Scientist: The target is D,D-heptose 1,7-bisphosphate phosphatase from Bacillota.

Target sequence: MKVAFLDRDGTINKDYPDEHWRWIRSPEILPGAIEGMQFLNQKGYEIIIVSNQYLIGEGIISLEQYESFTAQLLRLLQKNHVSLLDVFYCPHSRAANCNCCKPNPGLIQQALRKYPDIELSTSFLCGDSQADLGLAENMGLSFYGIRIGKHPIASLKDLALFL

Starting minibinder: MLKRYMLEEMYRTLDDESEFDRKEVDDDDNLFDRGKKYLKERGFEILEVDEEDDSALFVASKKDENGNVIAYFAIVLVEI

A model of the two together, with the target as the first chain:
Amino acid sequence: MKVAFLDRDGTINKDYPDEHWRWIRSPEILPGAIEGMQFLNQKGYEIIIVSNQYLIGEGIISLEQYESFTAQLLRLLQKNHVSLLDVFYCPHSRAANCNCCKPNPGLIQQALRKYPDIELSTSFLCGDSQADLGLAENMGLSFYGIRIGKHPIASLKDLALFL
Amino acid sequence: MLKRYMLEEMYRTLDDESEFDRKEVDDDDNLFDRGKKYLKERGFEILEVDEEDDSALFVASKKDENGNVIAYFAIVLVEI
């Protein structure tokens, strides 16, 4: 199967400075994100979200806040006919030096263990940060960057120009 | 034909066990109430409920005998 590995914050929904996340309770979908994810499903991509959620381990947001935000995101995506295969996230503080915090490979390795039919050579990663670019390089994945990298795009719907 | 829902479930323990599952389920008059009952029967306290005509979400936690949260469970239902 071919997979679109998508970052969450700054790619699907609006991102905020770390301390502002204390007050954010629900996702604000970025322009073009729904359209881009619908296009990916129509082209035969499974979608897997891979995100760094180090604010959990650092105490800025609680697990309850994360669960609520994620449930609201899943409902919004399903209401817009976007199908997700799975969600993987790293909850550890940056000081924990875990293997799952991007650019470390752990989140994609978890996906490969759960879904051994994933074909990385036909898959890609899209994100808005150097951590996403580094993860793609470490795994040998094609990368599309939201305003970063060699082939920057403005939004997920711009993937239609390349796929 | 019965209405159908996509059921999405998220489960996480504080010792880093996590699961995401999704499946299609049939509608009935009490589908949302069954979701809440399912959580309560497994020892979860419901923390958030948001029901609409064609969707619902439930967020719940489970505590040990000392009152410490040990797991979260979230359920999302959307008519398909």
């Amino acid at each position: 199967m071919k997979v679109a590995f998508l970052d969450r914050d700054g790619t699907i929904n609006k991102d905020y400075p770390d301390e502002h996340w204390r007050w954010i309770r629900s996702p604000e979908i970025l322009p073009g994100a729904i359209e881009g994810m619908q296009f990916l499903n129509q082209k035969g991509y499974e979608i897997i979200i891979v995100s760094n959620q180090y604010l959990i381990g650092e105490g800025i947001i609680s697990l309850e806040q994360y669960e609520s935000f994620t449930a609201q995101l899943l409902r919004l995506l399903q209401k817009n006919h976007v199908s997700l295969l799975d969600v993987f996230y790293c909850p550890h503080s940056r000081a924990a030096n875990c293997n799952c915090c991007k650019p470390n490979p752990g989140l994609i390795q978890q996906a490969l263990r759960k879904y051994p039919d994933i074909e990385l050579s036909t898959s890609f990663l899209c994100g808005d940060s150097q951590a996403d670019l580094g993860l793609a390089e470490n795994m040998g994945l094609s990368f599309y960057g939201i305003r970063i990298g060699k082939h920057p795009i403005a939004s997920l719907k711009d993937l239609a120009l390349f796929l | 034909m019965l209405k159908r829902y996509m059921l999405e479930e998220m489960y996480r323990t504080l010792d880093d066990e996590s699961e995401f599952d999704r499946k299609e389920v049939d509608d009935d008059d009490n589908l949302f109430d069954r979701g809440k009952k399912y959580l309560k029967e497994r020892g979860f306290e419901i923390l958030e409920v948001d029901e609409e005509d064609d969707s619902a979400l439930f967020v719940a936690s489970k505590k040990d005998e000392n009152g410490n949260v040990i797991a979260y469970f979230a359920i999302v239902l959307v008519e398909i």

Colleague: All structures and outcomes here are computed predictions, not measurements.

Scientist: What does p.Ala56Met do in the binder's fourth strand?

Colleague: It is predicted to bind worse, so the starting design remains the parent sequence. Ala56 only grazes target Arg75, and methionine finds no lasting contact. Binder Met10 also loses its packing against target Ala71 and Leu74, so the added bulk may disturb the fit indirectly.

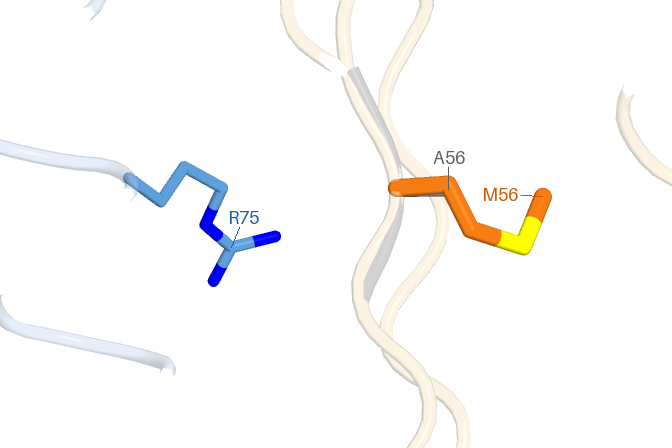
The p.Ala56Met site with target Arg75, showing the old side chain in gray, the new in orange and the target in blue. Throughout, dashed lines are the polar contacts of just the one model drawn; the text goes by what most predictions agree on, which may be fewer bonds.

Scientist: And p.Met6Gln, in the first strand?

Colleague: That substitution is predicted to impair binding. Both side chains rest against target Gln78, so the contacts don't explain it. Methionine's less polar surface may suit the spot better.

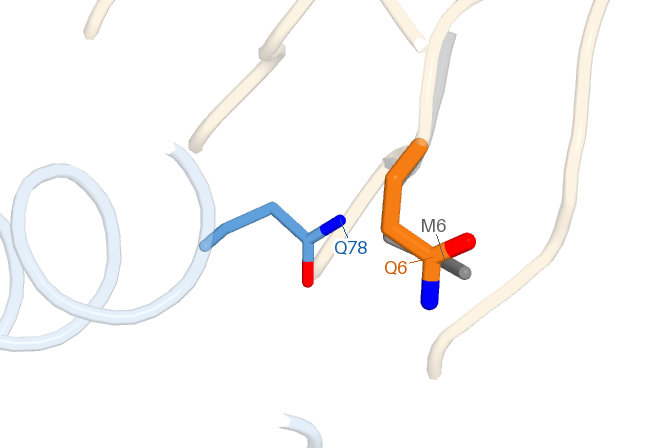
Binder p.Met6Gln beside target Gln78.

Scientist: What about p.Phe20Asp, in the second strand?

Colleague: The variant is predicted to bind far worse. Phe20 lies against target Leu74, Leu85 and Asp86, and its backbone hydrogen-bonds to Lys114. With aspartate, the binder cannot be placed reliably. A small, charged group is probably a poor replacement for a ring beside two leucines and another acid.

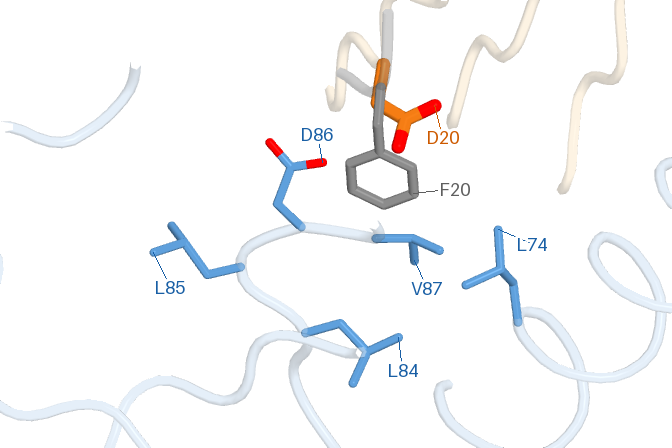
Binder p.Phe20Asp overlaid on the parent's pose, with target Leu74, Leu84, Leu85, Asp86 and Val87.

Scientist: How does p.Val59Gly fare in the fourth strand?

Colleague: It is predicted to impair binding severely. Val59 just brushes target Glu67, Ser68 and Ala71. Glycine keeps no stable contact, and binder Leu47 comes off target Glu64. Valine favors strands while glycine is flexible, so the cost may lie in a less stable sheet.

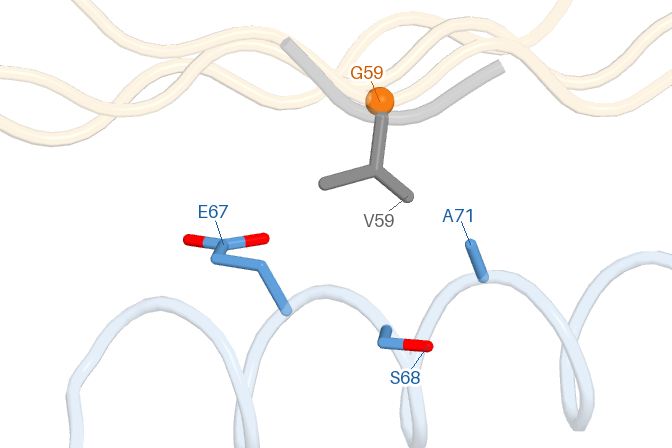
Binder p.Val59Gly with target Glu67, Ser68 and Ala71.

Scientist: What happens with p.Asp50Tyr, in the third strand?

Colleague: Predicted binding is far worse. Asp50 holds target Arg75 through packing, a salt bridge and a backbone hydrogen bond, and tyrosine keeps only the packing. Binder Glu52 and Ser55 form new polar contacts with that arginine, apparently without compensating. Binder Met10 also loses target Ala71, and binder Asp16 loses target His92.

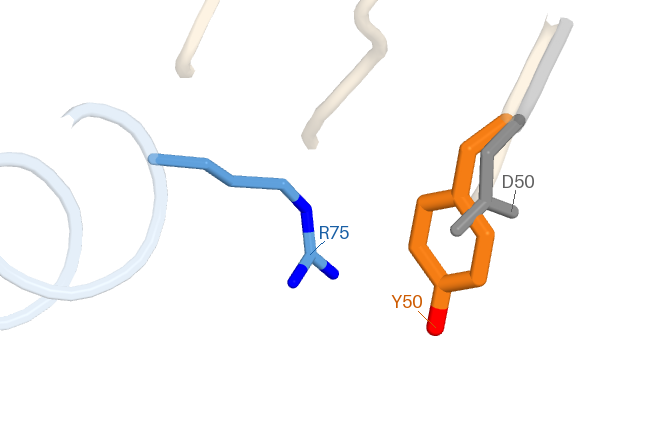
Binder p.Asp50Tyr beside target Arg75.

Scientist: And p.Tyr72Asp, in the fifth strand?

Colleague: This variant is predicted to bind worse. Tyr72 lies across target Leu63, Glu64 and Glu67, on a helix. Aspartate still meets Leu63 and Glu67 but brings a negative charge near Glu64. Repulsion and lost nonpolar surface plausibly outweigh a new contact between binder Val59 and target Ser68.

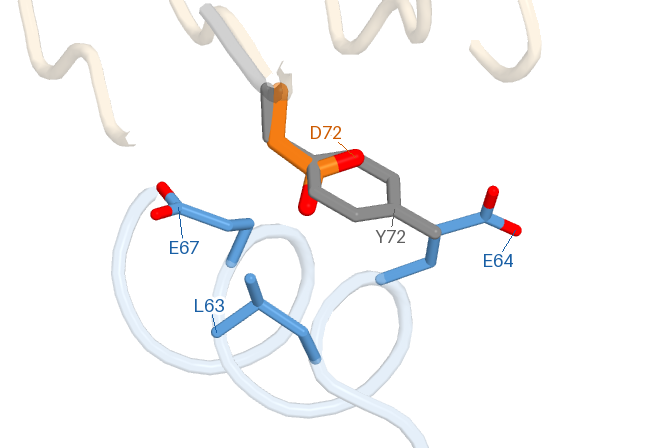
Binder p.Tyr72Asp with target Leu63, Glu64 and Glu67.

Scientist: What does the loop substitution p.Asp16Glu do?

Colleague: Predicted binding is about the same, and the parent sequence stays. Asp16 hydrogen-bonds to target His92, whereas glutamate has no settled partner, which suggests that bond contributes little.

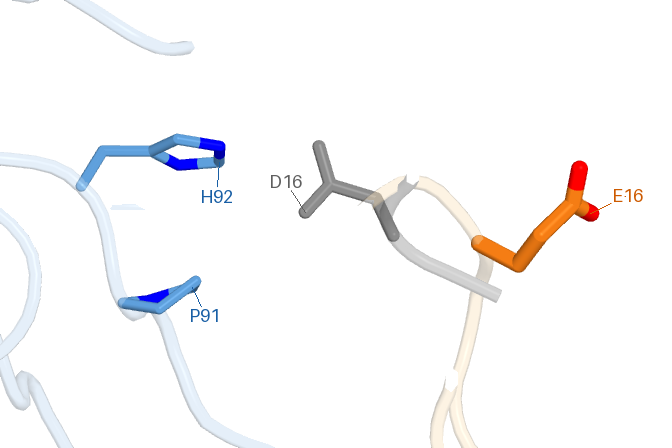
Binder p.Asp16Glu with target Pro91 and His92.

Scientist: Back at position 50, what about p.Asp50Thr?

Colleague: It is predicted to impair binding. Threonine scarcely reaches target Arg75, giving up aspartate's salt bridge and backbone hydrogen bond, although binder Glu52 again pairs with the arginine. Both neutral replacements lose ground, suggesting that the charge is best supplied from position 50.

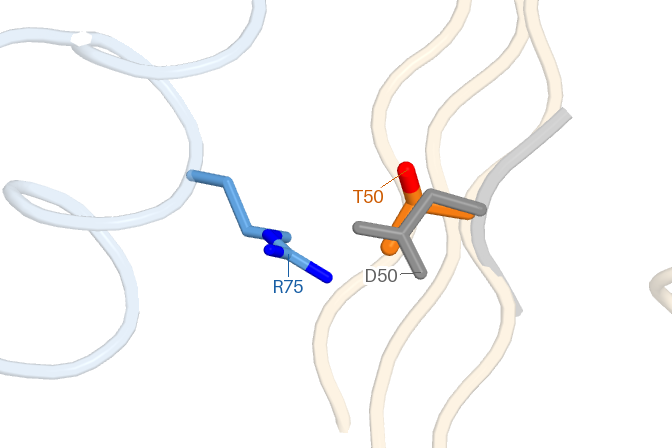
Binder p.Asp50Thr beside target Arg75.

Scientist: And p.Tyr72Leu?

Colleague: It is predicted to bind about as well as the parent sequence, and isn't kept. Leucine covers target Leu63, Glu64 and Glu67 as tyrosine does, so a sizable uncharged side chain seems sufficient. Binder Met10, Val59 and Ala74 gain packing against target Glu67, perhaps offsetting Met10's loss of target Ala71 and Leu74.

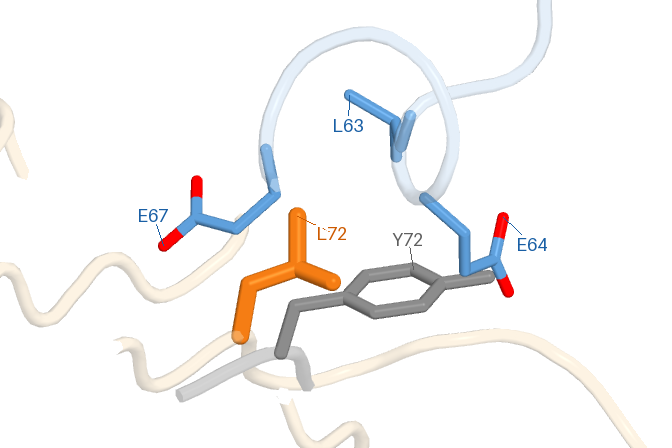
Binder p.Tyr72Leu with target Leu63, Glu64 and Glu67.

Scientist: How does p.Ala56Trp turn out?

Colleague: The variant is predicted to bind far worse. Alanine only skims target Arg75, yet with tryptophan no dependable arrangement of the complex emerges. Together with the methionine result, this suggests little tolerance for bulk here.

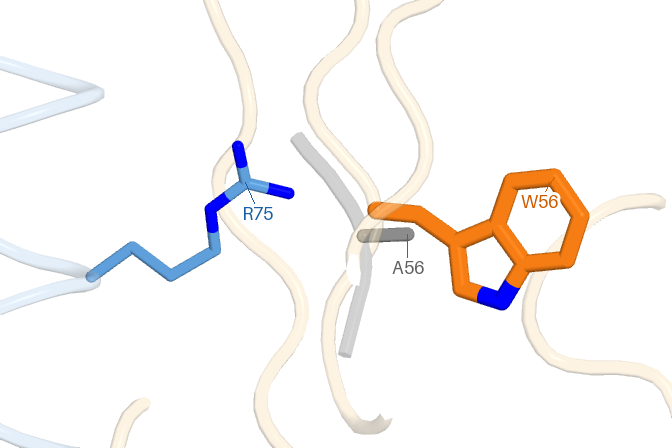
Binder p.Ala56Trp overlaid on the parent's pose, with target Arg75.

Scientist: What about p.Met10Pro, in the first strand?

Colleague: It is predicted to impair binding greatly. Met10 nestles against Thr70, Ala71 and Leu74 on the target helix, while the proline variant's placement is uncertain. Proline lacks both methionine's reach and a backbone amide hydrogen, so it probably disrupts the packing and the strand.

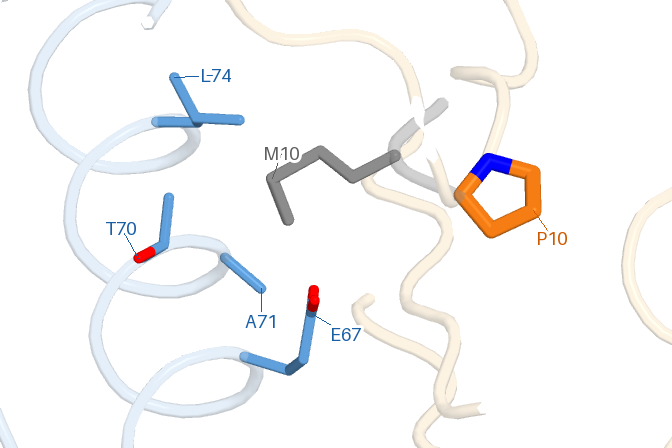
Binder p.Met10Pro overlaid on the parent's pose, with target Glu67, Thr70, Ala71 and Leu74.

Scientist: And p.Glu19Gln, in the second strand?

Colleague: This variant is predicted to bind better and becomes the parent sequence. Glu19 forms a salt bridge with target Lys114, whereas glutamine has no persistent contact, so the contacts don't explain the gain. Removing a charge from an acidic stretch of the binder might ease internal repulsion.

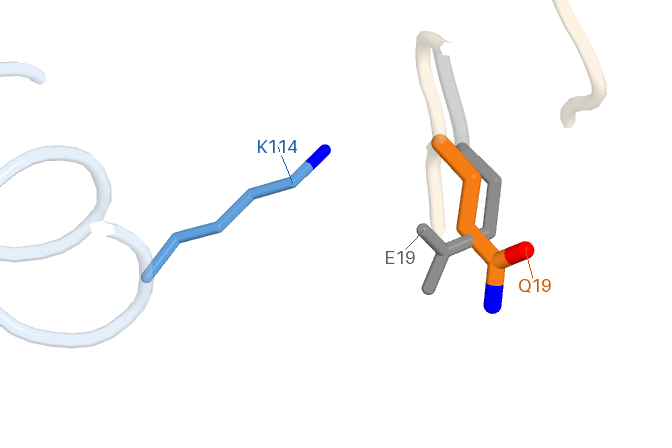
Binder p.Glu19Gln with target Lys114.

Scientist: On that background, what does p.Met6Thr do?

Colleague: It is predicted to impair binding. Threonine keeps methionine's contact with target Gln78 and even adds a hydrogen bond to it. Since glutamine also fares worse, position 6 appears to prefer a nonpolar side chain.

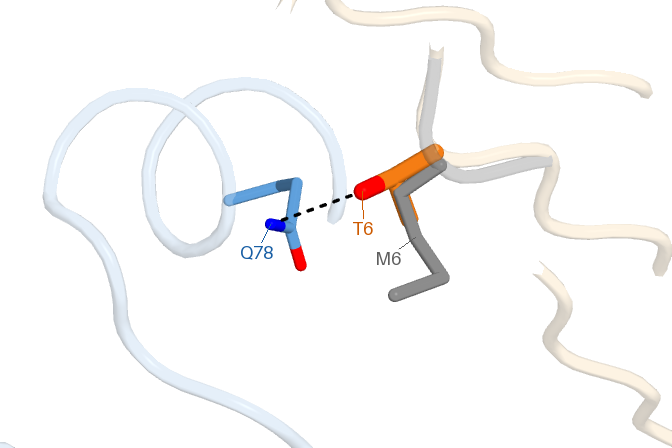
Binder p.Met6Thr beside target Gln78.

Scientist: How about p.Leu14Met, in a loop?

Colleague: Predicted binding is essentially unchanged, so leucine stays. In this parent sequence Leu14 only grazes target Leu63. Methionine settles against it more fully, with no evident benefit.

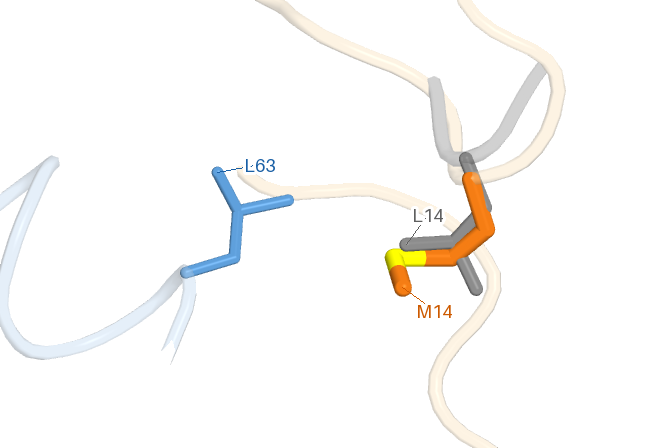
Binder p.Leu14Met beside target Leu63.

Scientist: What happens with p.Arg12Lys, in the first strand?

Colleague: The variant is predicted to bind worse. Arg12 leans on target Leu63 and Tyr89 and hydrogen-bonds to Tyr89. Lysine touches target Tyr66, Glu67 and Tyr89 without that bond. The charge is conserved, so arginine's reach and hydrogen-bonding geometry probably matter.

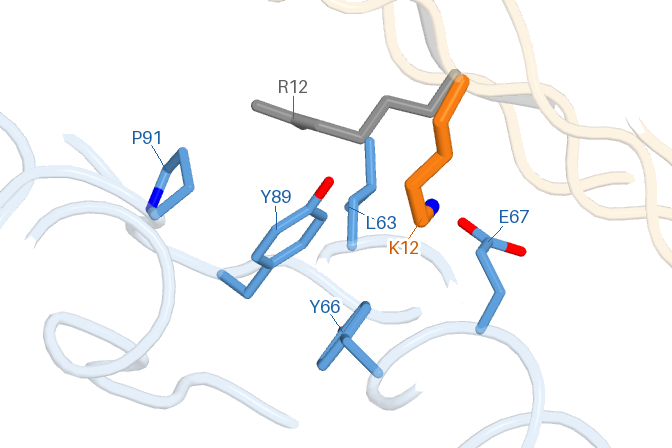
Binder p.Arg12Lys with target Leu63, Tyr66, Glu67, Tyr89 and Pro91.

Scientist: And p.Glu9Thr, in the same strand?

Colleague: It is predicted to improve binding and is carried forward. Neither side chain has a stable target contact, but binder Glu17 gains packing against target Gln110 and a salt bridge with Arg113, and binder Ser18 meets target Tyr89. Threonine favors strands and may help position the loop that follows.

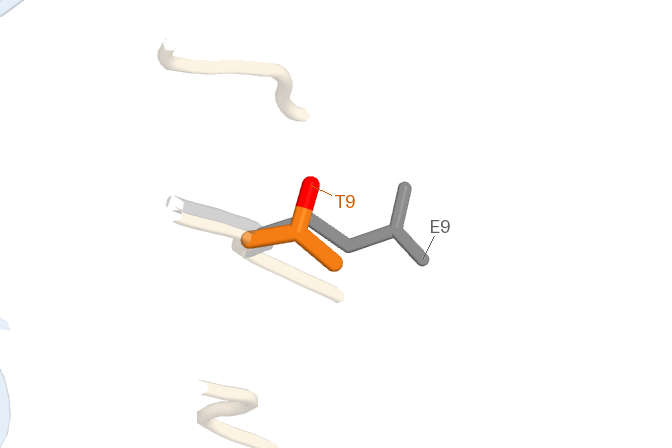
Binder p.Glu9Thr, with no target residue near enough to draw.

Scientist: Which design is best overall?

Colleague: The one carrying p.Glu19Gln and p.Glu9Thr. It is predicted to bind far better than the start, with a confidently modelled interface.

Final sequence: MLKRYMLETMYRTLDDESQFDRKEVDDDDNLFDRGKKYLKERGFEILEVDEEDDSALFVASKKDENGNVIAYFAIVLVEI

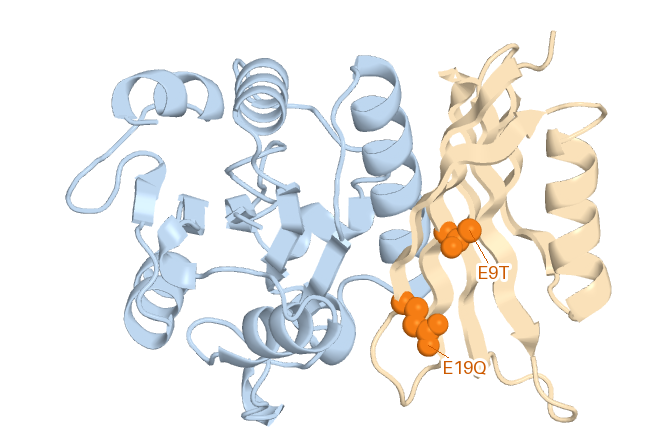
The final complex, with the target pale blue, the binder pale orange and the changed side chains as orange spheres.

Scientist: What does this target want from a binder?

Colleague: The predictions favor a sheet that lays nonpolar side chains along the target helix from Leu63 to Lys79. That means methionine at binder positions 6 and 10, phenylalanine at 20, and tyrosine or leucine at 72. Binder Leu57, Val76 and Val78 also line the helix, though no variant tests them. Among polar contacts, they favor binder Asp50 against target Arg75 and binder Arg12 against target Tyr89.

Around that core, the predictions favor a small residue at binder position 56, valine at 59, and neutral threonine and glutamine over glutamate at 9 and 19, respectively. They disfavor aspartate at 20 or 72, polar replacements at 6, losing the acid at 50, and strand-weakening residues such as proline at 10 or glycine at 59.